Engineer: The target is a bacterial regulatory protein of the LuxR family, from Enterobacteriaceae: MLKIKNDYFTLSVDLSSGRLTRKEKEIIRLLLAGYDAMTVSILTERSVKTVSTQKLSAYKKLGVKSDLTLFPVLIKRWGMQVSCHTQPLISGRPADAGSDLTHESGQ

The starting binder is a nanobody, numbered sequentially along its chain: QVQLQESGGGLVQAGGSLRLSCAASGRTFSLYVIGWFRQAPGKEREFVATVRLDNGSTVYADFVKGRFTLSRDNAKNMVYLQMNSLKPEDTAVYYCGALSKSRYRGGFGTFDYWGQGTQVTVSS

Backbone model:
């Protein structure tokens, strides 16, 4: 079970039947967390070329044809679950911190 | 400029728990990623758990397998690593590391900031 959590939602998907290697699964996990190839390269201490090769190999095994289709394919074909975190109502807009308002121009 | 200071390492029996802390100071709002890394003797450093500071996305290395939990207290500029069910294989120096938002201007191949490290030793 692959799981990604951020401030807004949790993603959960079982990719075991895709026969991904450990390194390929790691790449997919980092991509789903929103890291770009440079950051993935830094985190995994692999070249950007190696990261790209492992990504494309994983995509082939998952039936993903492009970066833009990663999420749709995981949702539709692999049953990725998206669990949204509860948000308060927005009537009291979070951006009206008093200090930020002192920098408004033209007022 | 950012400074990182780790604490919480020590000697623990297999199956035990430790909580590591990373205190960040300086221009911490300039950071993109902060997290935990480890290096055992004779091995390359490897990431353990990281968080993107802009959206809270947290990623764990596969070997963690649910045993470790990264958490943060933004008000105190603290990042924690709760390590449970420790194994002798977890013995390493644990480092807090951070990558700045400006990594494209000069950050090749590694994170921009590192702490001094804290030793974790797990006996069998």
């Amino acid at each position: 079970m692959l799981k990604i959590k951020n401030d807004y939602f949790t993603l959960s998907v079982d990719l075991s039947s895709g026969r991904l290697t450990r390194k390929e699964k790691e790449i997919i996990r980092l991509l789903l967390a929103g890291y770009d190839a440079m950051t993935v390269s830094i985190l995994t201490e692999r070249s950007v070329k190696t990261v790209s090769t492992q990504k494309l190999s994983a995509y082939k095994k998952l039936g993903v044809k492009s970066d833009l289709t990663l999420f749709p394919v995981l949702i539709k074909r692999w049953g990725m679950q998206v669990s949204c975190h509860t948000q308060p109502l927005i009537s009291g807009r979070p951006a009206d911190a008093g200090s930020d308002l002192t920098h408004e121009s033209g007022q | 400029q950012v400074q990182l200071q780790e604490s919480g390492g020590g000697l623990v029996q297999a199956g035990g728990s430790l909580r590591l802390s990373c205190a960040a100071s300086g221009r911490t709002f300039s950071l993109y990623v902060i997290g935990w890394f480890r290096q055992a003797p004779g091995k390359e450093r490897e990431f353990v758990a990281t968080v993107r500071l802009d959206n809270g996305s947290t990623v764990y290395a596969d070997f963690v397998k649910g045993r470790f939990t990264l958490s943060r207290d933004n008000a105190k500029n603290m990042v924690y690593l709760q390590m449970n069910s420790l194994k002798p294989e977890d013995t390493a120096v644990y480092y807090c590391g951070a990558l700045s938002k400006s990594r494209y201007r000069g950050g090749f191949g590694t994170f921009d900031y590192w702490g001094q490290g804290t030793q974790v030793t797990v006996s069998s």

Analyst: All structures and effects on binding here are a model's predictions, not measurements.

Engineer: Can a variant with binder asparagine 55 to isoleucine, serine 57 to phenylalanine and tyrosine 104 to alanine out-bind the starting design, our first reference?

Analyst: No, it is predicted to fall short, with no reliable pose. In the reference, CDR2's Ser57 nestles against target Ala33 and hydrogen-bonds to its backbone. Phenylalanine may be too bulky there, though the edits cannot be separated.

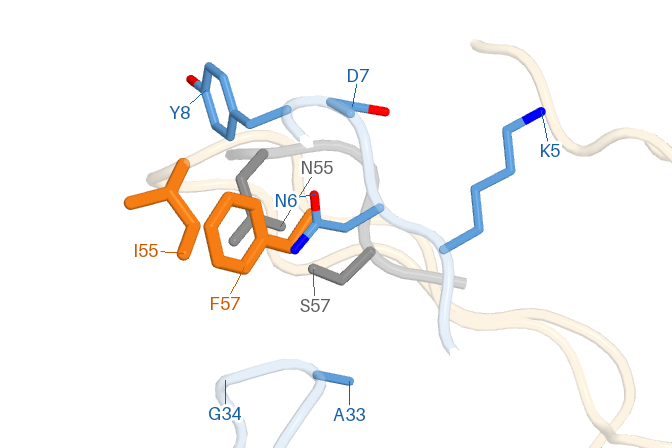
Serine 57 to phenylalanine and asparagine 55 to isoleucine near target Asp7 and Ala33, with old side chains gray, new ones orange and target residues blue. Each close-up shows one of several predicted models, with close polar atoms joined by dashes; the text follows the consensus of the predictions, so the two can differ.

Engineer: Consider asparagine 55 to aspartate alone. Does it raise, lower or preserve binding?

Analyst: It preserves predicted binding, so the reference stays. Asp55 keeps the backbone-to-backbone hydrogen bond with target Asp7 and adds packing against Tyr8. That bond needs no particular side chain, which may explain the tolerance.

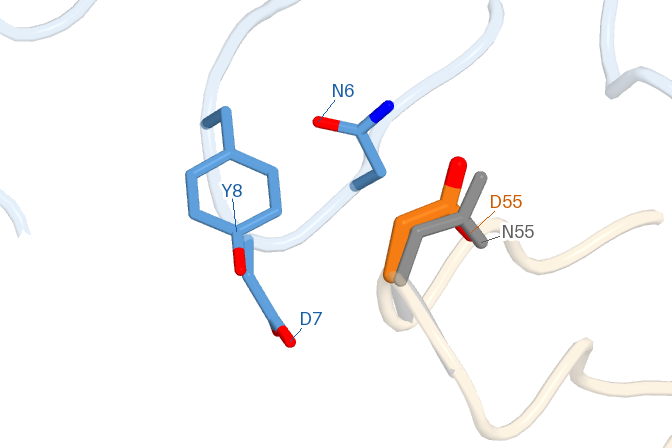
Asparagine 55 to aspartate beside target Asn6, Asp7 and Tyr8.

Engineer: How does valine 33 to isoleucine with phenylalanine 111 to leucine compare with the reference?

Analyst: It outperforms it in predicted affinity and becomes the new reference. In CDR1, Val33 only grazed the target, whereas the longer Ile33 packs against target Tyr35 and Leu43. In CDR3, Leu111 loosens phenylalanine's contact with target Ile42 and Leu43. Either edit could be responsible.

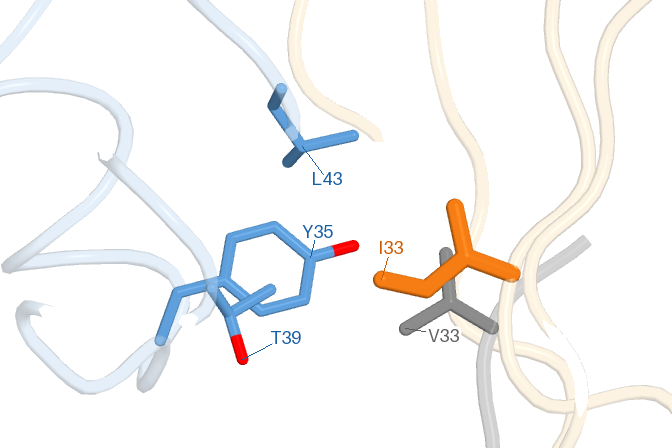
Valine 33 to isoleucine near target Tyr35, Thr39 and Leu43.

Engineer: Explain what asparagine 55 to isoleucine with leucine 111 to asparagine does to binding.

Analyst: Predicted binding is about unchanged, and neither edit is kept. Ile55 retains the backbone bond to target Asp7, while Asn111 makes no lasting contact. The pose shifts, gaining hydrogen bonds to target Tyr35 but losing Leu43 packing and a Lys25 salt bridge, perhaps an even trade.

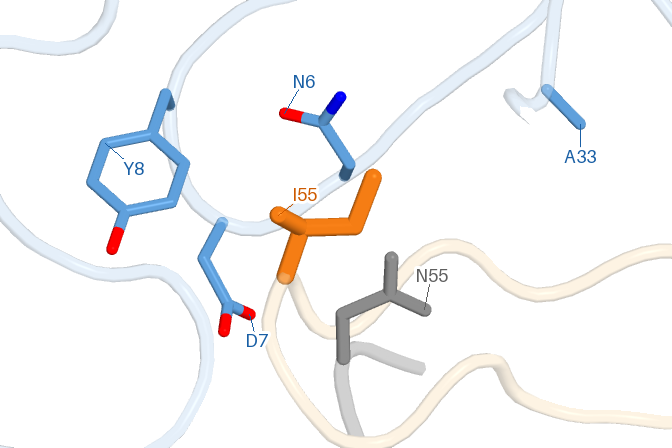
Asparagine 55 to isoleucine near target Asp7 and Tyr8.

Engineer: How would binding shift with threonine 50 to arginine, serine 57 to glycine and glycine 109 to leucine?

Analyst: It would likely weaken sharply, and no dependable pose emerges. Thr50 lay at the edge of target Tyr35 and Leu43, where a long, charged arginine may fit poorly. Glycine also removes the side chain facing target Ala33. No single cause stands out.

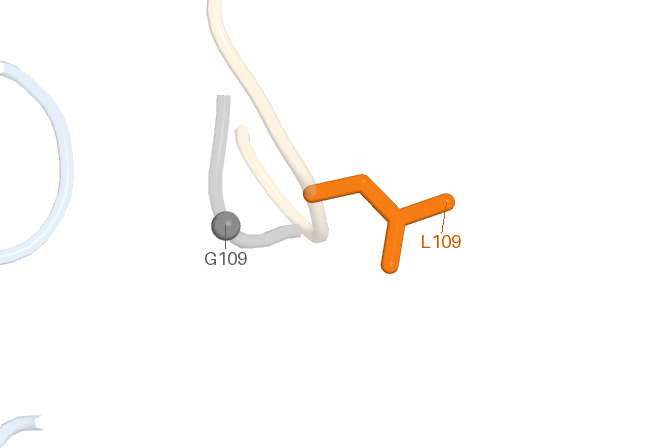
Glycine 109 to leucine, overlaid on the reference pose, with no target residue close enough to draw.

Engineer: Can tyrosine 32 to phenylalanine, leucine 99 to tyrosine and glycine 109 to arginine beat the reference?

Analyst: No, the prediction is a tie, so the reference stands. Phe32 packs more closely against target Tyr35, Tyr99 preserves contact with target Ile42, and Arg109 only skims it. Lost salt bridges to target Lys25 and Asp36 may offset any gain.

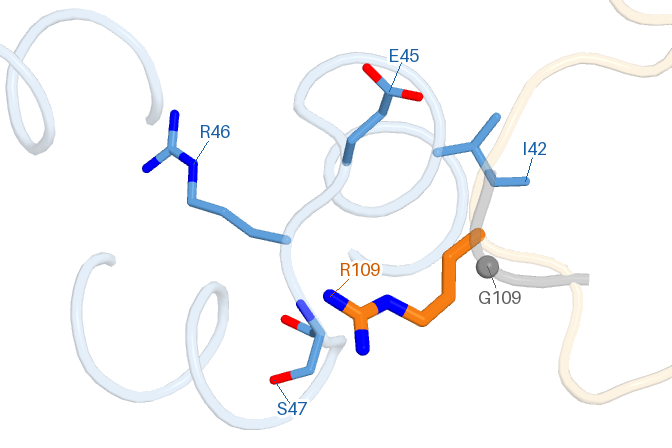
Glycine 109 to arginine near target Ile42, Glu45 and Arg46.

Engineer: Consider threonine 58 to aspartate. Does binding rise, fall or hold?

Analyst: It holds in the model, and the edit is dropped. Thr58's backbone bond with target Lys5 fades to a light touch, and aspartate forms no salt bridge with it. A new backbone bond between binder Arg52 and target Tyr35 may compensate.

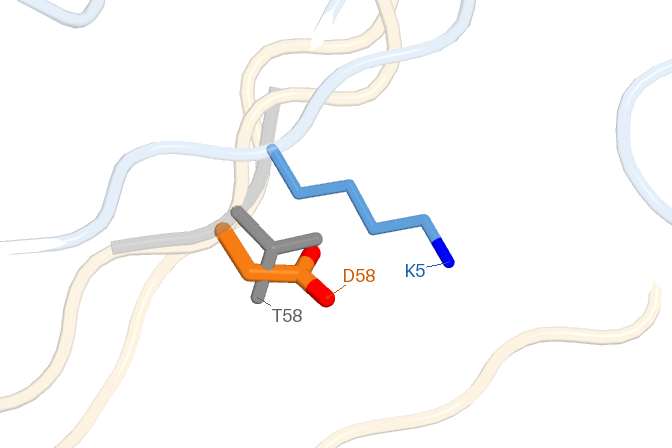
Threonine 58 to aspartate beside target Lys5.

Engineer: How does a variant with tyrosine 32 to phenylalanine, threonine 50 to serine and valine 59 to phenylalanine compare?

Analyst: It falls far short in predicted affinity, without a trustworthy pose. Val59 fitted against target Ile4, Arg29 and Leu30, where an aromatic ring could be too large. Phe32 was tolerated earlier, but Ser50 remains a suspect too.

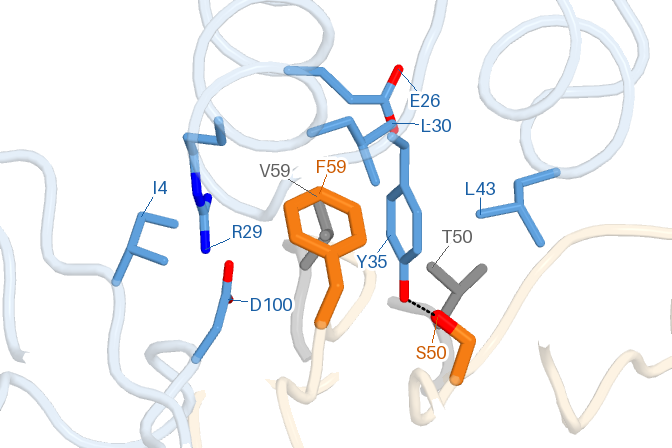
Valine 59 to phenylalanine and threonine 50 to serine near target Ile4, Arg29, Leu30 and Tyr35.

Engineer: Explain the effect of asparagine 55 to aspartate, serine 57 to asparagine and threonine 58 to isoleucine.

Analyst: They leave predicted binding about the same and are not adopted. Asn57 keeps the hydrogen bond to target Ala33 and packs against Asn6, so a modest polar side chain seems to fit. Positions 55 and 58 lose their backbone bonds to target Asp7 and Lys5.

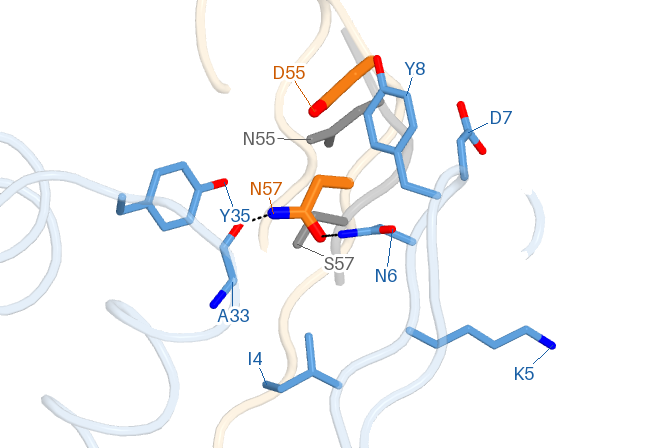
Serine 57 to asparagine and asparagine 55 to aspartate near target Asn6, Asp7 and Ala33.

Engineer: How would binding shift with just serine 57 to lysine?

Analyst: It would probably weaken greatly, and the model cannot place the binder with confidence. This edit alone is enough. The space beside target Ala33, which accepts serine and asparagine, seems unable to take a long, charged side chain.

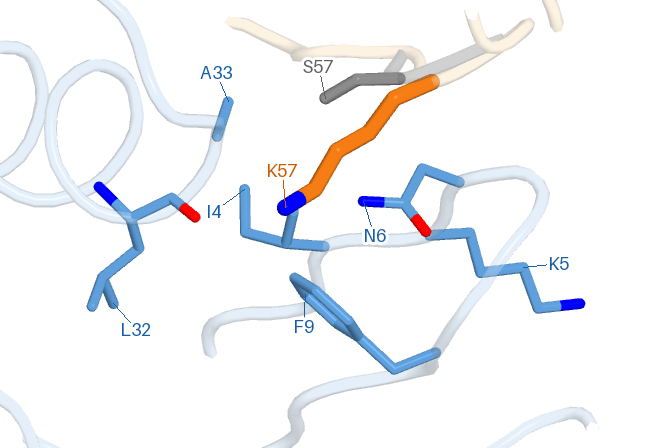
Serine 57 to lysine, overlaid on the reference pose, near target Ile4, Phe9, Leu32 and Ala33.

Engineer: Can serine 57 to tryptophan with leucine 111 to tyrosine out-bind the reference?

Analyst: No, it is predicted to do far worse, with no settled pose. Position 111 has already accommodated an aromatic ring near target Ile42, so crowding by Trp57 at target Ala33 is the likelier cause.

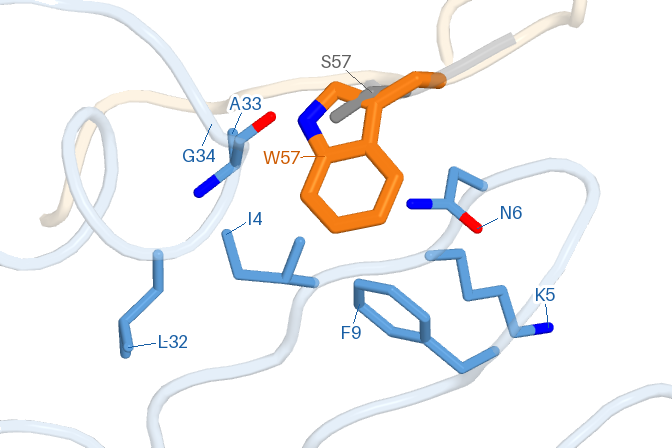
Serine 57 to tryptophan, overlaid on the reference pose, near target Phe9, Leu32 and Ala33.

Engineer: Consider serine 57 to arginine with valine 59 to alanine. Is binding raised, lowered or preserved?

Analyst: Predicted binding is lowered steeply, and the pose is again uncertain. Arginine probably shares lysine's difficulty, while alanine would offer less surface to target Ile4, Arg29 and Leu30.

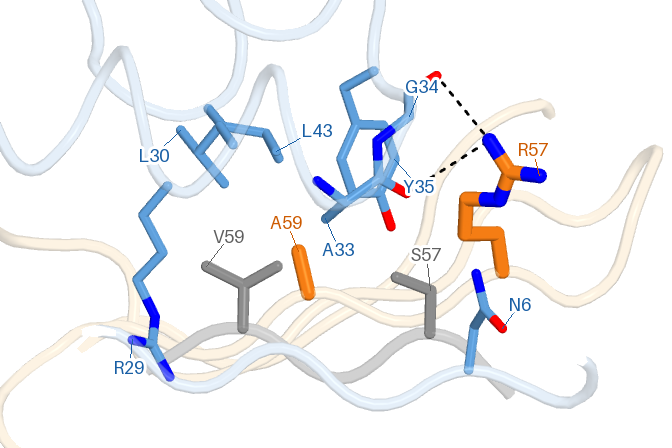
Valine 59 to alanine and serine 57 to arginine near target Arg29, Leu30 and Ala33.

Engineer: How does threonine 110 to phenylalanine compare with the reference?

Analyst: It matches closely in predicted affinity, so threonine stays. Both side chains merely brush target Ile42 and Glu45, and the larger ring apparently finds nothing more to hold.

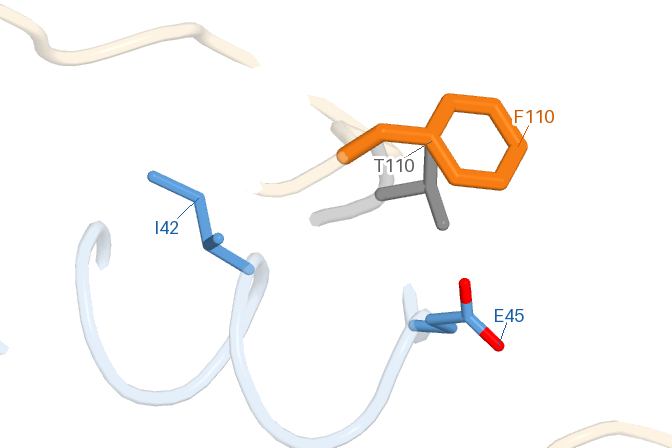
Threonine 110 to phenylalanine near target Ile42 and Glu45.

Engineer: Explain what glycine 56 to aspartate, leucine 99 to proline and arginine 103 to proline do.

Analyst: They impair predicted binding, despite added contacts with target Tyr35 and Leu43. Asp56 puts a negative charge beside target Asp7, Pro99 loosens the packing on target Ile42, and Pro103 gives up a salt bridge with target Asp36. Each could contribute.

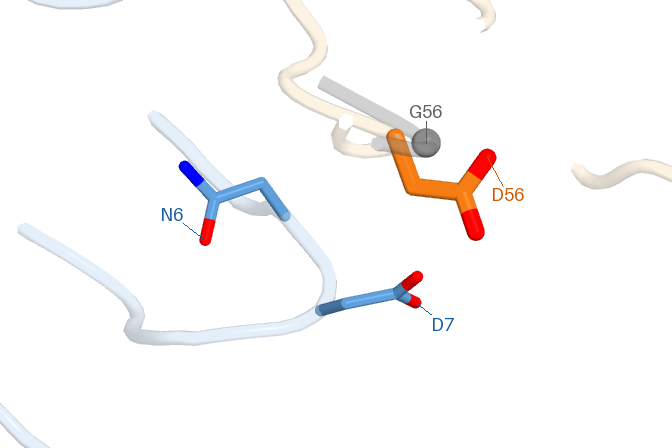
Glycine 56 to aspartate beside target Asn6 and Asp7.

Engineer: How would binding shift with serine 57 to alanine?

Analyst: It would probably strengthen, and this becomes the reference. Ala57 packs against target Ala33, while binder Arg52 takes over hydrogen bonding to that residue's backbone. A methyl group seems to suit this tight spot, with the polar partner still satisfied.

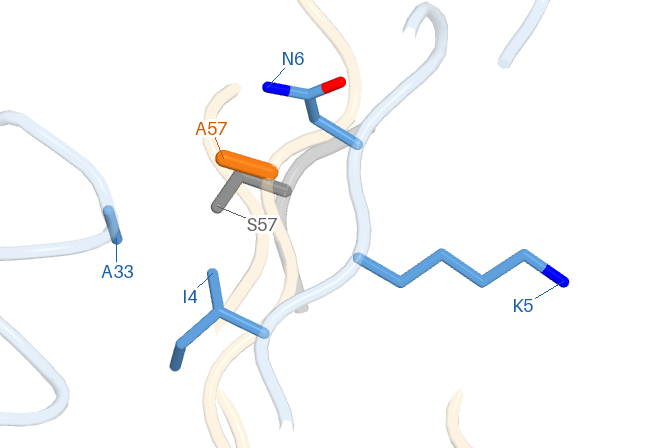
Serine 57 to alanine near target Ile4, Asn6 and Ala33.

Engineer: Can isoleucine 33 to valine, asparagine 55 to aspartate and glycine 107 to serine beat that?

Analyst: Yes, by the prediction they can, and all three carry forward. Val33 keeps target Tyr35 but releases Leu43, Asp55 keeps the bond to target Asp7 but releases Tyr8, and Ser107 makes no lasting contact. Binder Arg52 gains packing against target Gly34, but the contacts do not clearly explain the improvement.

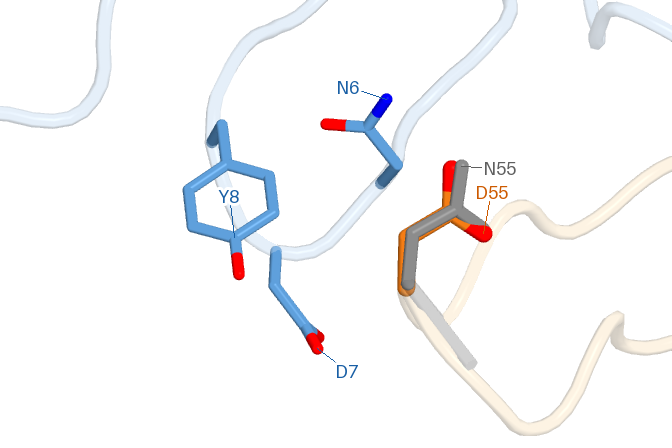
Asparagine 55 to aspartate beside target Asn6, Asp7 and Tyr8.

Engineer: Consider leucine 99 to phenylalanine with arginine 105 to alanine. Does binding rise, fall or hold?

Analyst: It is predicted to fall. Phe99 reaches target Leu43 as well as Ile42, while Ala105 loses a faint contact with target Met38. Elsewhere, binder Tyr32 trades packing on target Tyr35 for Thr39, and contacts with target Ile4 and Glu45 disappear. That rearrangement may outweigh the added packing.

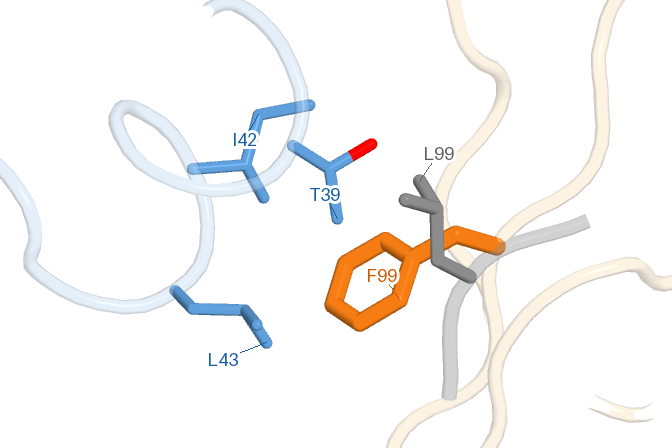
Leucine 99 to phenylalanine near target Thr39, Ile42 and Leu43.

Engineer: Which design is best overall?

Analyst: The one combining asparagine 55 to aspartate, serine 57 to alanine, glycine 107 to serine and phenylalanine 111 to leucine, with valine restored at 33. It is predicted to bind far better than the start, with a confidently modelled interface: QVQLQESGGGLVQAGGSLRLSCAASGRTFSLYVIGWFRQAPGKEREFVATVRLDDGATVYADFVKGRFTLSRDNAKNMVYLQMNSLKPEDTAVYYCGALSKSRYRGSFGTLDYWGQGTQVTVSS

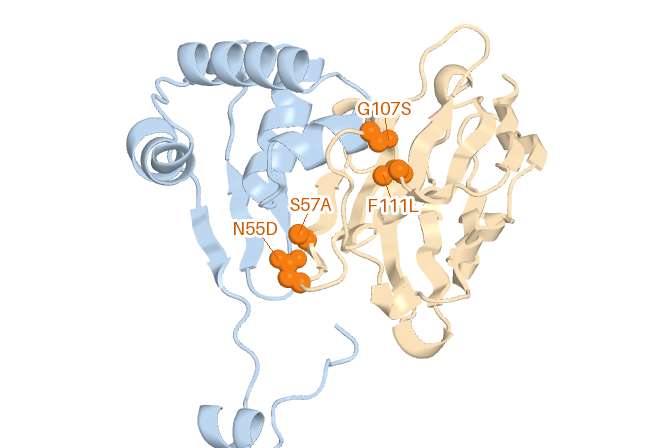
The whole final complex, target pale blue and binder pale orange, with side chains that differ from the start as orange spheres.

Engineer: What does this target want from a binder?

Analyst: The predictions favor a close-fitting CDR2: alanine at 57 beside target Ala33, Arg52 bonding to the target backbone from Ala33 to Tyr35, and a compact valine at 59 against target Ile4, Arg29 and Leu30. Positions 55 and 58 bond through their backbones to target Asp7 and Lys5 and tolerate varied side chains.

Nonpolar packing comes from binder Tyr32 and Val33 on target Tyr35, Phe37 on target Leu43, and Leu99 and Leu111 on target Ile42. Framework charges complement the target, with Asp62 pairing with its Lys25 and Arg29, and Arg45 with its Glu45, which binder Thr110 also hydrogen-bonds.

Above all, the predictions disfavor long or bulky residues at 57. Resizing Val59, putting an acid at 56 and adding CDR3 prolines also look risky, though those edits appear only in combinations.